The starting design was a nanobody directed against a bacterial 4-carboxymuconolactone decarboxylase, and it sat on a largely helical patch near the target's N-terminus. All structures and binding changes described here came from a computational model of the interface, not from measurement. Residues are numbered sequentially along each chain, without an antibody numbering scheme.

Target: MGEKFIEGLEVRKAVLGVEHVERSLNNANDFNMAMQELVTEYCWGEVWTRPGLERRERSLLNLAMITALNRPHELKLHVRGALNNGLSKEEIKEVFLQCAIYCGVPAAIDSFRTAQQVFDEMEENK

Starting nanobody: QVQLVESGGGLVQPGRSLRLSCAASGYTGGFFLMAWYRQAPGKQRELVASIRKSGRTYYADSVKGRFTISRDNGKNTVYLQMNSLKPEDTAVYYCNVLFSTYWGQGTQVTVSS

Predicted structure:
């Protein structure tokens, strides 16, 4: 039986990238420390580690939910995370097309723009 | 680069106590989580205890009530107070910190009558 924070951190790093996660935790302060612990344990350690869905499937769900909630900062992170989890640009496109129907065209268009920014950033780093 | 130096191991009789310490250096931001692991011959390394910067702790079931983890955030040092030692606690004890892939040499603890 392992420490839930450690287990969650391994998943969080694998999906969102080590550098991003290190920065978030190293910058934790008295105001946000409890949120960082909650996110790492509850989100990444408790839910993302469940065997019923694989990481790529969970990334698909997150792209849709974040689109519906209109959280572009989190969307950038999870588009990058989805690519890290082996989703293709075509699969990401299909998620946002589905979102146009069930979340509304303006939200989906914004998600297309955000994803394009991520794709461009990754090409520039090549 | 993070450096980890474990100390405090030794040979003791069952029922006795040891206190391990580990100094971590090479990083100025502090360590969100510091932990003790142990590895007995022929076994996989296992988590024994951990402590977060917030002070929250975790203990493996096999050591609860006997071991106490603590830390000095000012020195980036983690301690493991091991009471009521049993032969099953015989292992090399390692400390580690979040985000480090480096393992030190560890410190040997041998509990033998």
């Amino acid at each position: 039986m392992g420490e839930k924070f450690i287990e969650g951190l391994e998943v969080r790093k694998a999906v969102l990238g080590v550098e991003h996660v290190e920065r978030s935790l190293n910058n934790a302060n008295d105001f946000n420390m409890a949120m960082q612990e909650l996110v790492t344990e509850y989100c990444w350690g408790e839910v993302w580690t469940r065997p019923g869905l694989e990481r790529r499937e969970r990334s698909l769900l997150n792209l849709a939910m974040i689109t519906a909630l209109n959280r572009p900062h989190e969307l950038k992170l999870h588009v990058r995370g989805a690519l890290n989890n082996g989703l293709s640009k075509e699969e990401i496109k299909e998620v946002f097309l589905q979102c146009a129907i069930y979340c509304g065209v303006p939200a989906a268009i914004d998600s297309f723009r955000t994803a394009q920014q991520v794709f461009d950033e990754m090409e520039e780093n090549k | 680069q993070v450096q980890l130096v474990e100390s405090g191991g030794g040979l003791v009789q069952p029922g006795r106590s040891l206190r391990l310490s580990c100094a971590a250096s090479g990083y100025t931001g502090g360590f969100f989580l510091m932990a003790w692991y142990r590895q007995a011959p022929g076994k996989q390394r296992e988590l024994v205890a951990s402590i977060r910067k917030s002070g929250r702790t975790y203990y493996a079931d096999s050591v609860k009530g006997r071991f106490t983890i603590s830390r000095d955030n000012g020195k980036n040092t983690v301690y493991l107070q091991m009471n009521s030692l049993k032969p099953e606690d015989t292992a090399v004890y390692y400390c580690n910190v979040l985000f480090s892939t480096y393992w030190g040499q560890g410190t040997q603890v041998t509990v033998s009558s």

The binder's Phe32 and Leu33 in CDR1, with Leu98 and Phe99 in CDR3, covered a hydrophobic surface that included the target's Phe5, Ile6, Leu9 and Leu25. In CDR2, Arg52 and Arg56 formed salt bridges within an acidic cluster made of the target's Glu3, Glu37 and Glu41. Each design was compared with the template, the best design up to that point.

Serine 54 to leucine and leucine 98 to tryptophan were checked in silico and looked like a downgrade, with no reliable pose. Leucine could not keep the hydrogen bond from Ser54 to the target's Glu37, and tryptophan may have been too bulky where Leu98 had met Phe5 and Leu9.

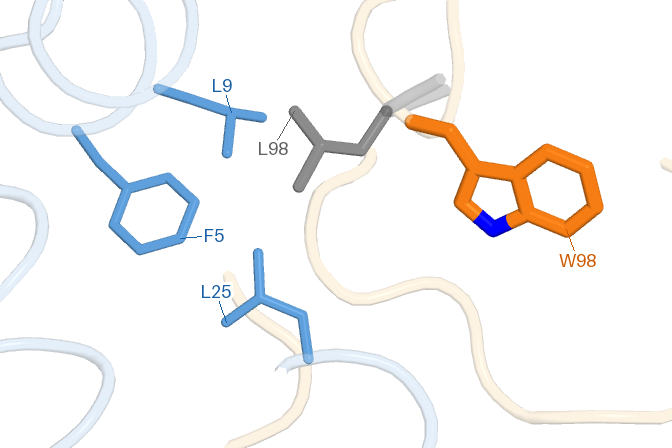
Leucine 98 to tryptophan near the target's Phe5, Leu9 and Leu25, with the old side chain gray, the new one orange and target residues blue. Here and below, any dashes link polar atoms that lie close in one sampled model; some don't hold up in repeat predictions, and the text doesn't count them.

For leucine 33 to threonine with tyrosine 58 to lysine, predicted affinity was severely compromised, and the binding mode became uncertain. Leu33 had covered the target's Phe5 and Ile6, while Tyr58, in CDR2, had lain against Gly2 and Glu3 and hydrogen-bonded to the Met1 backbone. Both replacements probably offered poorer packing.

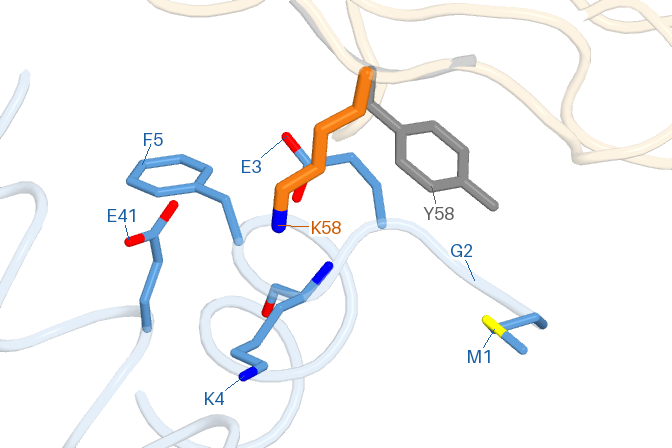
Tyrosine 58 to lysine beside the target's Met1, Gly2 and Glu3.

The design carrying tyrosine 27 to glutamate and phenylalanine 32 to isoleucine was predicted to perform far worse than the template and could not be placed with confidence. Tyr27, in CDR1, had hydrogen-bonded to the target's Asn26. The Phe32 ring had spanned Phe5, Leu25, Ala28, Met33 and Glu37, a space that a smaller, branched side chain seemed unlikely to fill.

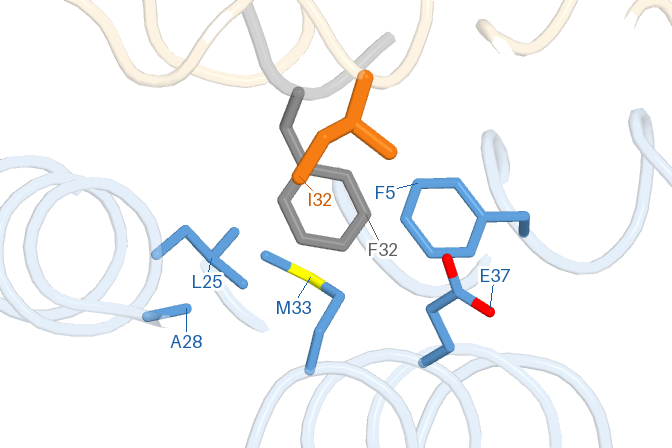
Phenylalanine 32 to isoleucine among the target's Phe5, Leu25 and Met33.

Introducing arginine 52 to leucine and leucine 98 to asparagine left modelled binding about steady, and the template was kept. Leu52 gave up the arginine's salt bridges but lay against the target's Met1, Phe5 and Glu37. Asn98 left Phe5 and Leu9 for Glu22 and a backbone hydrogen bond to Lys13. The pose shifted, and gains and losses elsewhere apparently balanced.

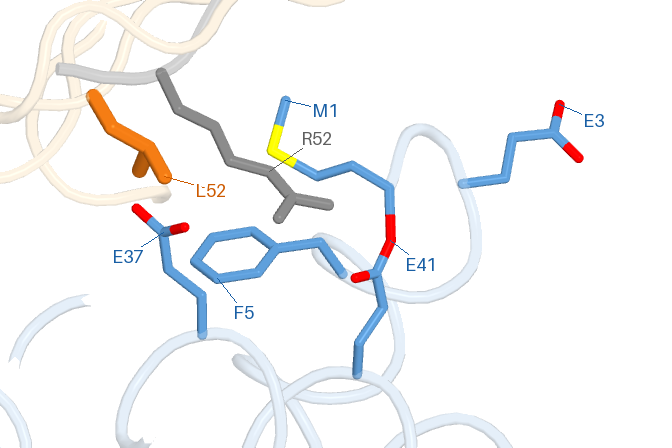
Arginine 52 to leucine near the target's Phe5, Glu37 and Glu41.

As a result of serine 50 to lysine and tyrosine 58 to isoleucine, computed affinity decreased, and no clear pose emerged. Ser50, in CDR2, had hydrogen-bonded to the target's Glu3. Lysine suited that charge but may have been too long, and isoleucine lacked the ring and hydroxyl that Tyr58 had presented to the N-terminus.

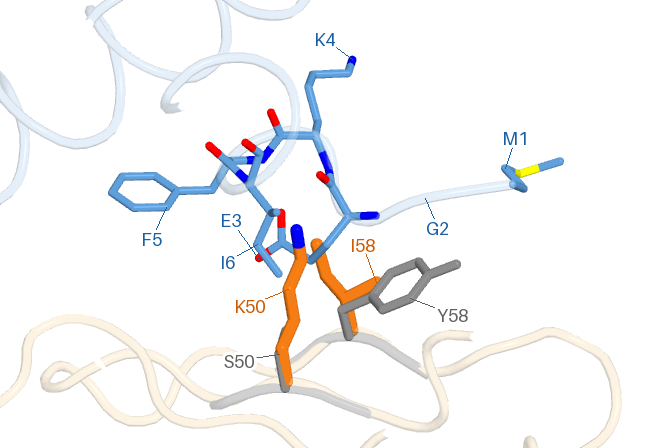
Serine 50 to lysine and tyrosine 58 to isoleucine near the target's Met1, Gly2 and Glu3.

Serine 50 to glycine with arginine 56 to glycine looked like a downgrade in the model, which settled on no pose. The edits removed the side chains that had bonded to the target's Glu3, Glu37 and Glu41, and two glycines may also have loosened CDR2.

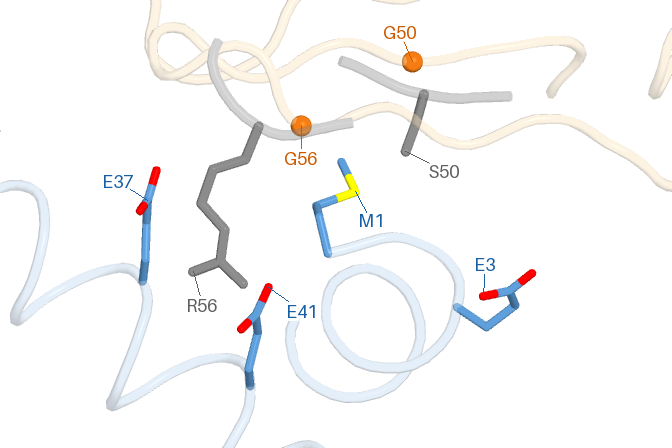
Serine 50 and arginine 56 to glycine opposite the target's Glu3, Glu37 and Glu41.

For tyrosine 27 to tryptophan with glycine 30 to alanine, predicted affinity was essentially unaltered, and neither edit was retained. Trp27 rested on the target's Asn26 without the tyrosine's hydrogen bond, suggesting that this bond contributed little. Position 30, also in CDR1, only grazed Asn26 before and after.

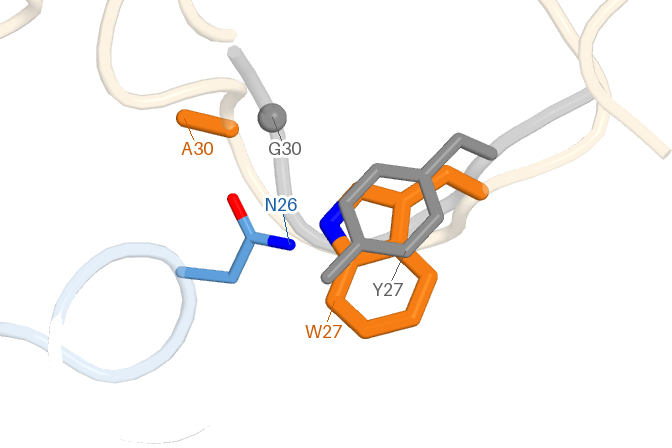
Tyrosine 27 to tryptophan and glycine 30 to alanine beside the target's Asn26.

The design with arginine 52 to valine and phenylalanine 99 to tryptophan was predicted to perform worse than the template and lacked a dependable pose. Lost salt bridges were a weak explanation, since leucine had been tolerated at 52. Valine may have been too short, or tryptophan too large for the Phe99 site among the target's Leu9, Lys13, Val21, Glu22 and Leu25.

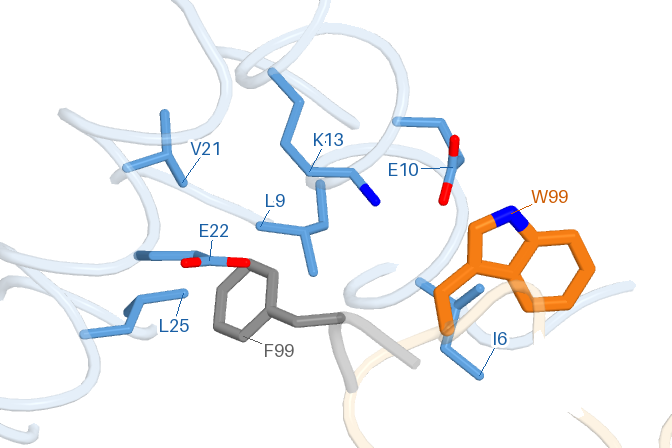
Phenylalanine 99 to tryptophan near the target's Leu9, Lys13 and Leu25.

Introducing glycine 30 to glutamine and leucine 33 to lysine gave much looser modelled binding and no convincing placement. Because Gly30 had made little contact, the likelier cause was the charge brought against the target's nonpolar Phe5 and Ile6.

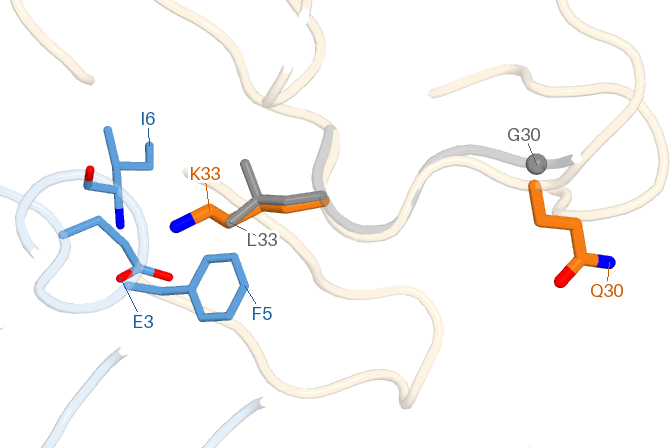
Glycine 30 to glutamine and leucine 33 to lysine, with the target's Glu3, Phe5 and Ile6.

With phenylalanine 31 to tyrosine and phenylalanine 99 to tyrosine, computed affinity increased, and this design became the template. Position 31, in CDR1, went from no stable contact to brushing the target's Asn26. Tyr99 left the phenylalanine's site for Ile6 and Glu10, a partly polar surface that may have suited its hydroxyl. The binder's Leu98 also gained contact with Glu22 and a backbone hydrogen bond to Lys13. The larger change was in CDR3, but neither edit was tested alone.

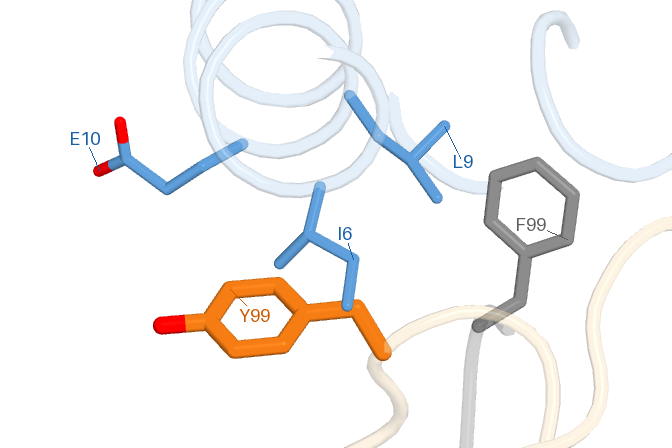
Phenylalanine 99 to tyrosine near the target's Ile6, Leu9 and Glu10.

Tyrosine 99 to tryptophan with serine 100 to alanine looked like a major downgrade in silico, leaving the pose unresolved. Ser100, in CDR3, had only skimmed the target's Lys13, so suspicion fell on the larger ring replacing Tyr99 at Ile6 and Glu10.

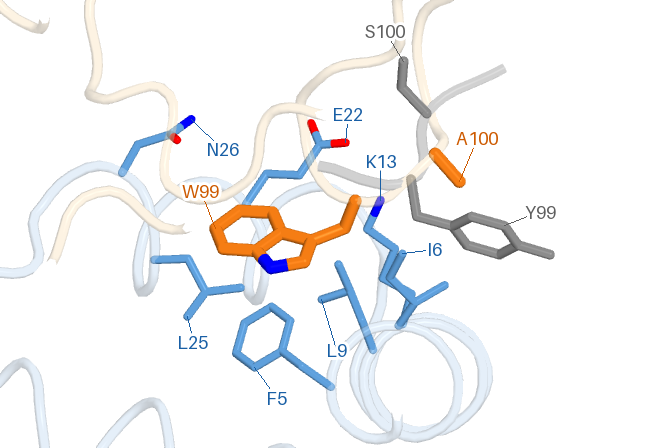
Tyrosine 99 to tryptophan and serine 100 to alanine near the target's Ile6, Leu9 and Lys13.

For glycine 30 to leucine with leucine 33 to arginine, predicted affinity was badly compromised, again without a reliable pose. As with lysine, a charged residue at 33 probably suited the target's Phe5 and Ile6 poorly, although added bulk at 30 could not be excluded.

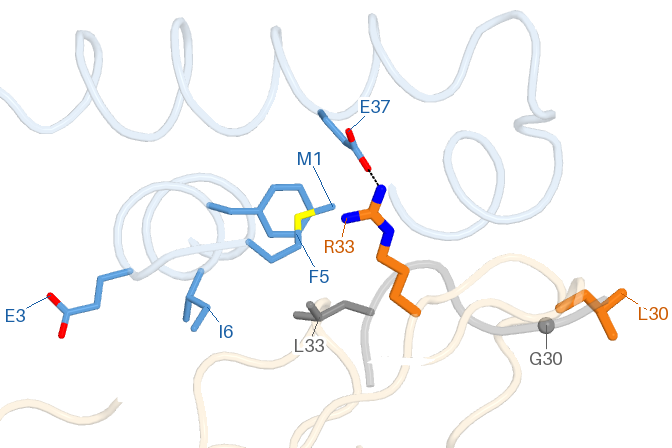
Glycine 30 to leucine and leucine 33 to arginine, with the target's Phe5, Ile6 and Glu37.

The design carrying arginine 56 to serine and leucine 98 to glycine was predicted to perform far worse than the template, and its placement was uncertain. Serine could not replace the salt bridge to the target's Glu41, and glycine had no side chain to cover Leu9, Glu22 and Leu25. Either loss could have been responsible.

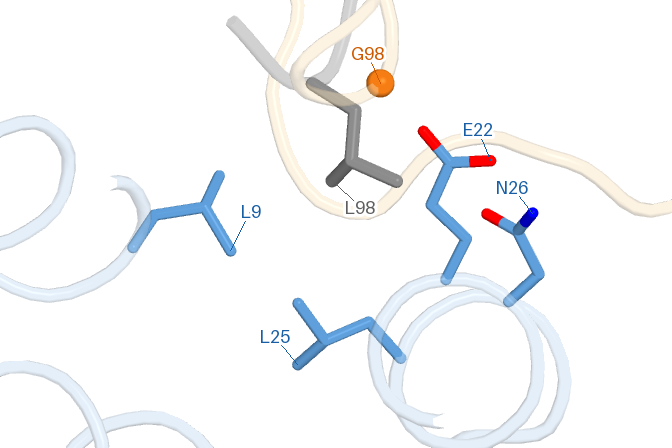
Leucine 98 to glycine opposite the target's Leu9, Glu22 and Leu25.

Introducing lysine 53 to arginine and leucine 98 to methionine gave tighter modelled binding, and both edits entered the template. Arg53, in CDR2, kept the lysine's contact with the target's Met33 and its hydrogen bond to the Ala28 backbone, and added another to the Asn26 backbone, as a guanidinium's several donors allow. The flexible Met98 exchanged Leu9 for Asn26 while keeping Glu22, Leu25 and the backbone bond to Lys13. The binder's Tyr99 gained its own backbone bond to Lys13.

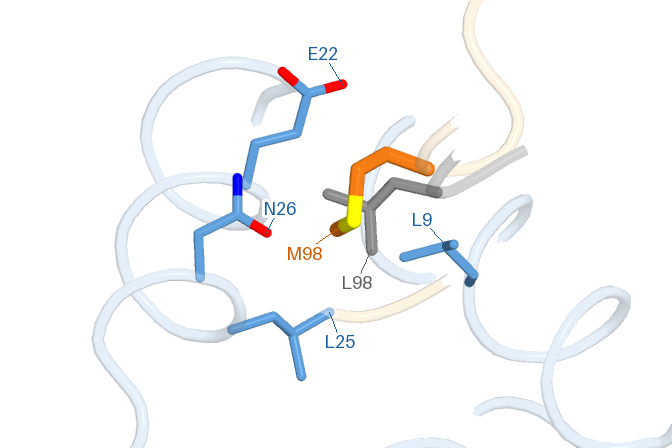
Leucine 98 to methionine near the target's Glu22, Leu25 and Asn26.

As a result of leucine 33 to tyrosine and serine 50 to aspartate, computed affinity fell sharply, and no pose was well supported. Tyrosine may have crowded the target's Phe5 and Ile6. Aspartate put a negative charge where Ser50 had lightly touched Glu3, which would be expected to repel it.

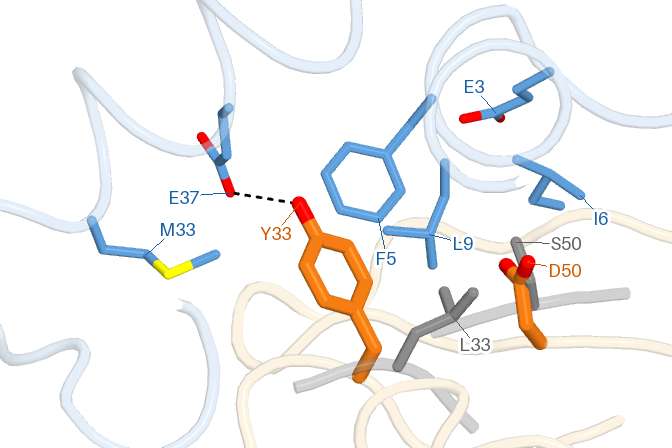
Leucine 33 to tyrosine and serine 50 to aspartate near the target's Glu3, Phe5 and Ile6.

Glycine 30 to serine with arginine 52 to leucine looked like an upgrade in the model and became the template. Ser30, like glycine, scarcely reached the target's Asn26. Leu52 kept the packing on Phe5 and Glu37 but lost the salt bridges, while the binder's Arg56 added Glu3 and Glu37 to its pairing with Glu41. One arginine thus appeared sufficient for the acidic cluster. Leu52 had earlier been neutral alongside Asn98, so any benefit may have depended on its context.

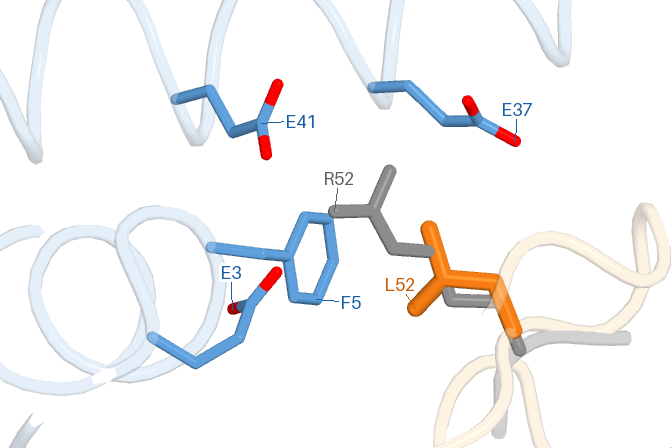
Arginine 52 to leucine near the target's Glu3, Phe5, Glu37 and Glu41.

For tyrosine 58 to phenylalanine with methionine 98 to leucine, predicted affinity was severely compromised. Phe58 still lay on the target's Gly2 and Glu3. Leu98 kept the other methionine contacts but lost Asn26, and the binder's Arg56 lost its salt bridge to Glu3. These modest changes did not fully explain the size of the drop.

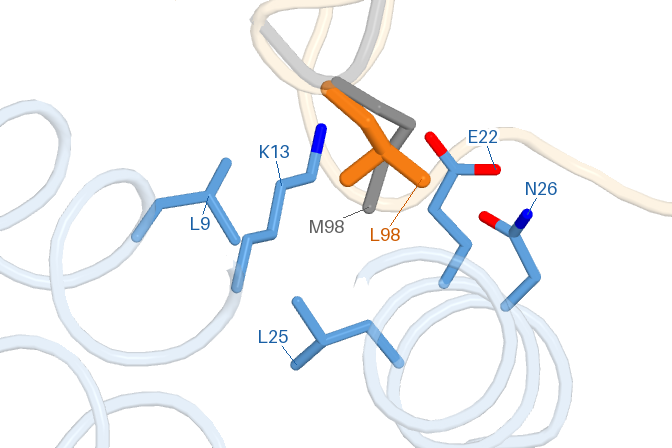
Methionine 98 to leucine near the target's Lys13, Glu22, Leu25 and Asn26.

The best design overall carried Ser30, Tyr31, Leu52, Arg53, Met98 and Tyr99. It was predicted to bind far better than the starting nanobody, with a confidently modelled interface.

Final nanobody: QVQLVESGGGLVQPGRSLRLSCAASGYTGSYFLMAWYRQAPGKQRELVASILRSGRTYYADSVKGRFTISRDNGKNTVYLQMNSLKPEDTAVYYCNVMYSTYWGQGTQVTVSS

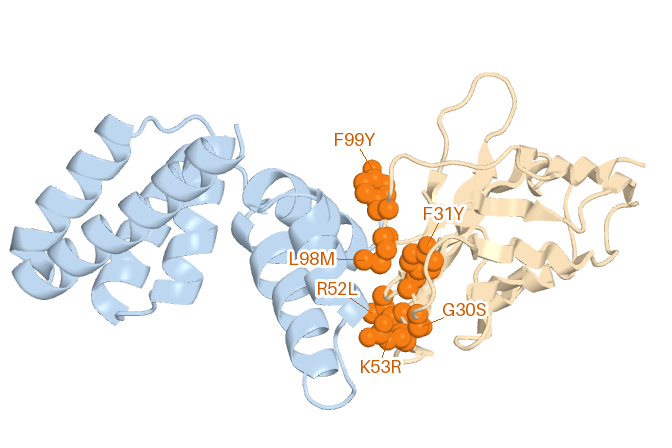
The final complex, with the target pale blue, the binder pale orange and the side chains that differ from the start as orange spheres.

Because the edits came in pairs, preferences at single positions remained inferences. The predictions favored a hydrophobic core around the target's Phe5, formed by the binder's aromatic Phe32 and the leucines at 33 and 52. On the polar side, they favored Arg56 for the acidic cluster, Ser54 for a hydrogen bond to Glu37, Arg53 for the Asn26 and Ala28 backbone, and Tyr58 against the N-terminus. In CDR3, they favored a flexible methionine at 98 along Glu22, Leu25 and Asn26, and a tyrosine at 99 over Ile6 and Glu10, both bonding to Lys13 through the backbone.

The binder's peripheral positions 27 and 30 accepted conservative edits. The predictions disfavored designs with charged, polar or bulkier residues at 33, a smaller side chain at 32, a charge at 50, or no arginine at 56, as well as those with tryptophan at 98 or 99 or glycine at 98.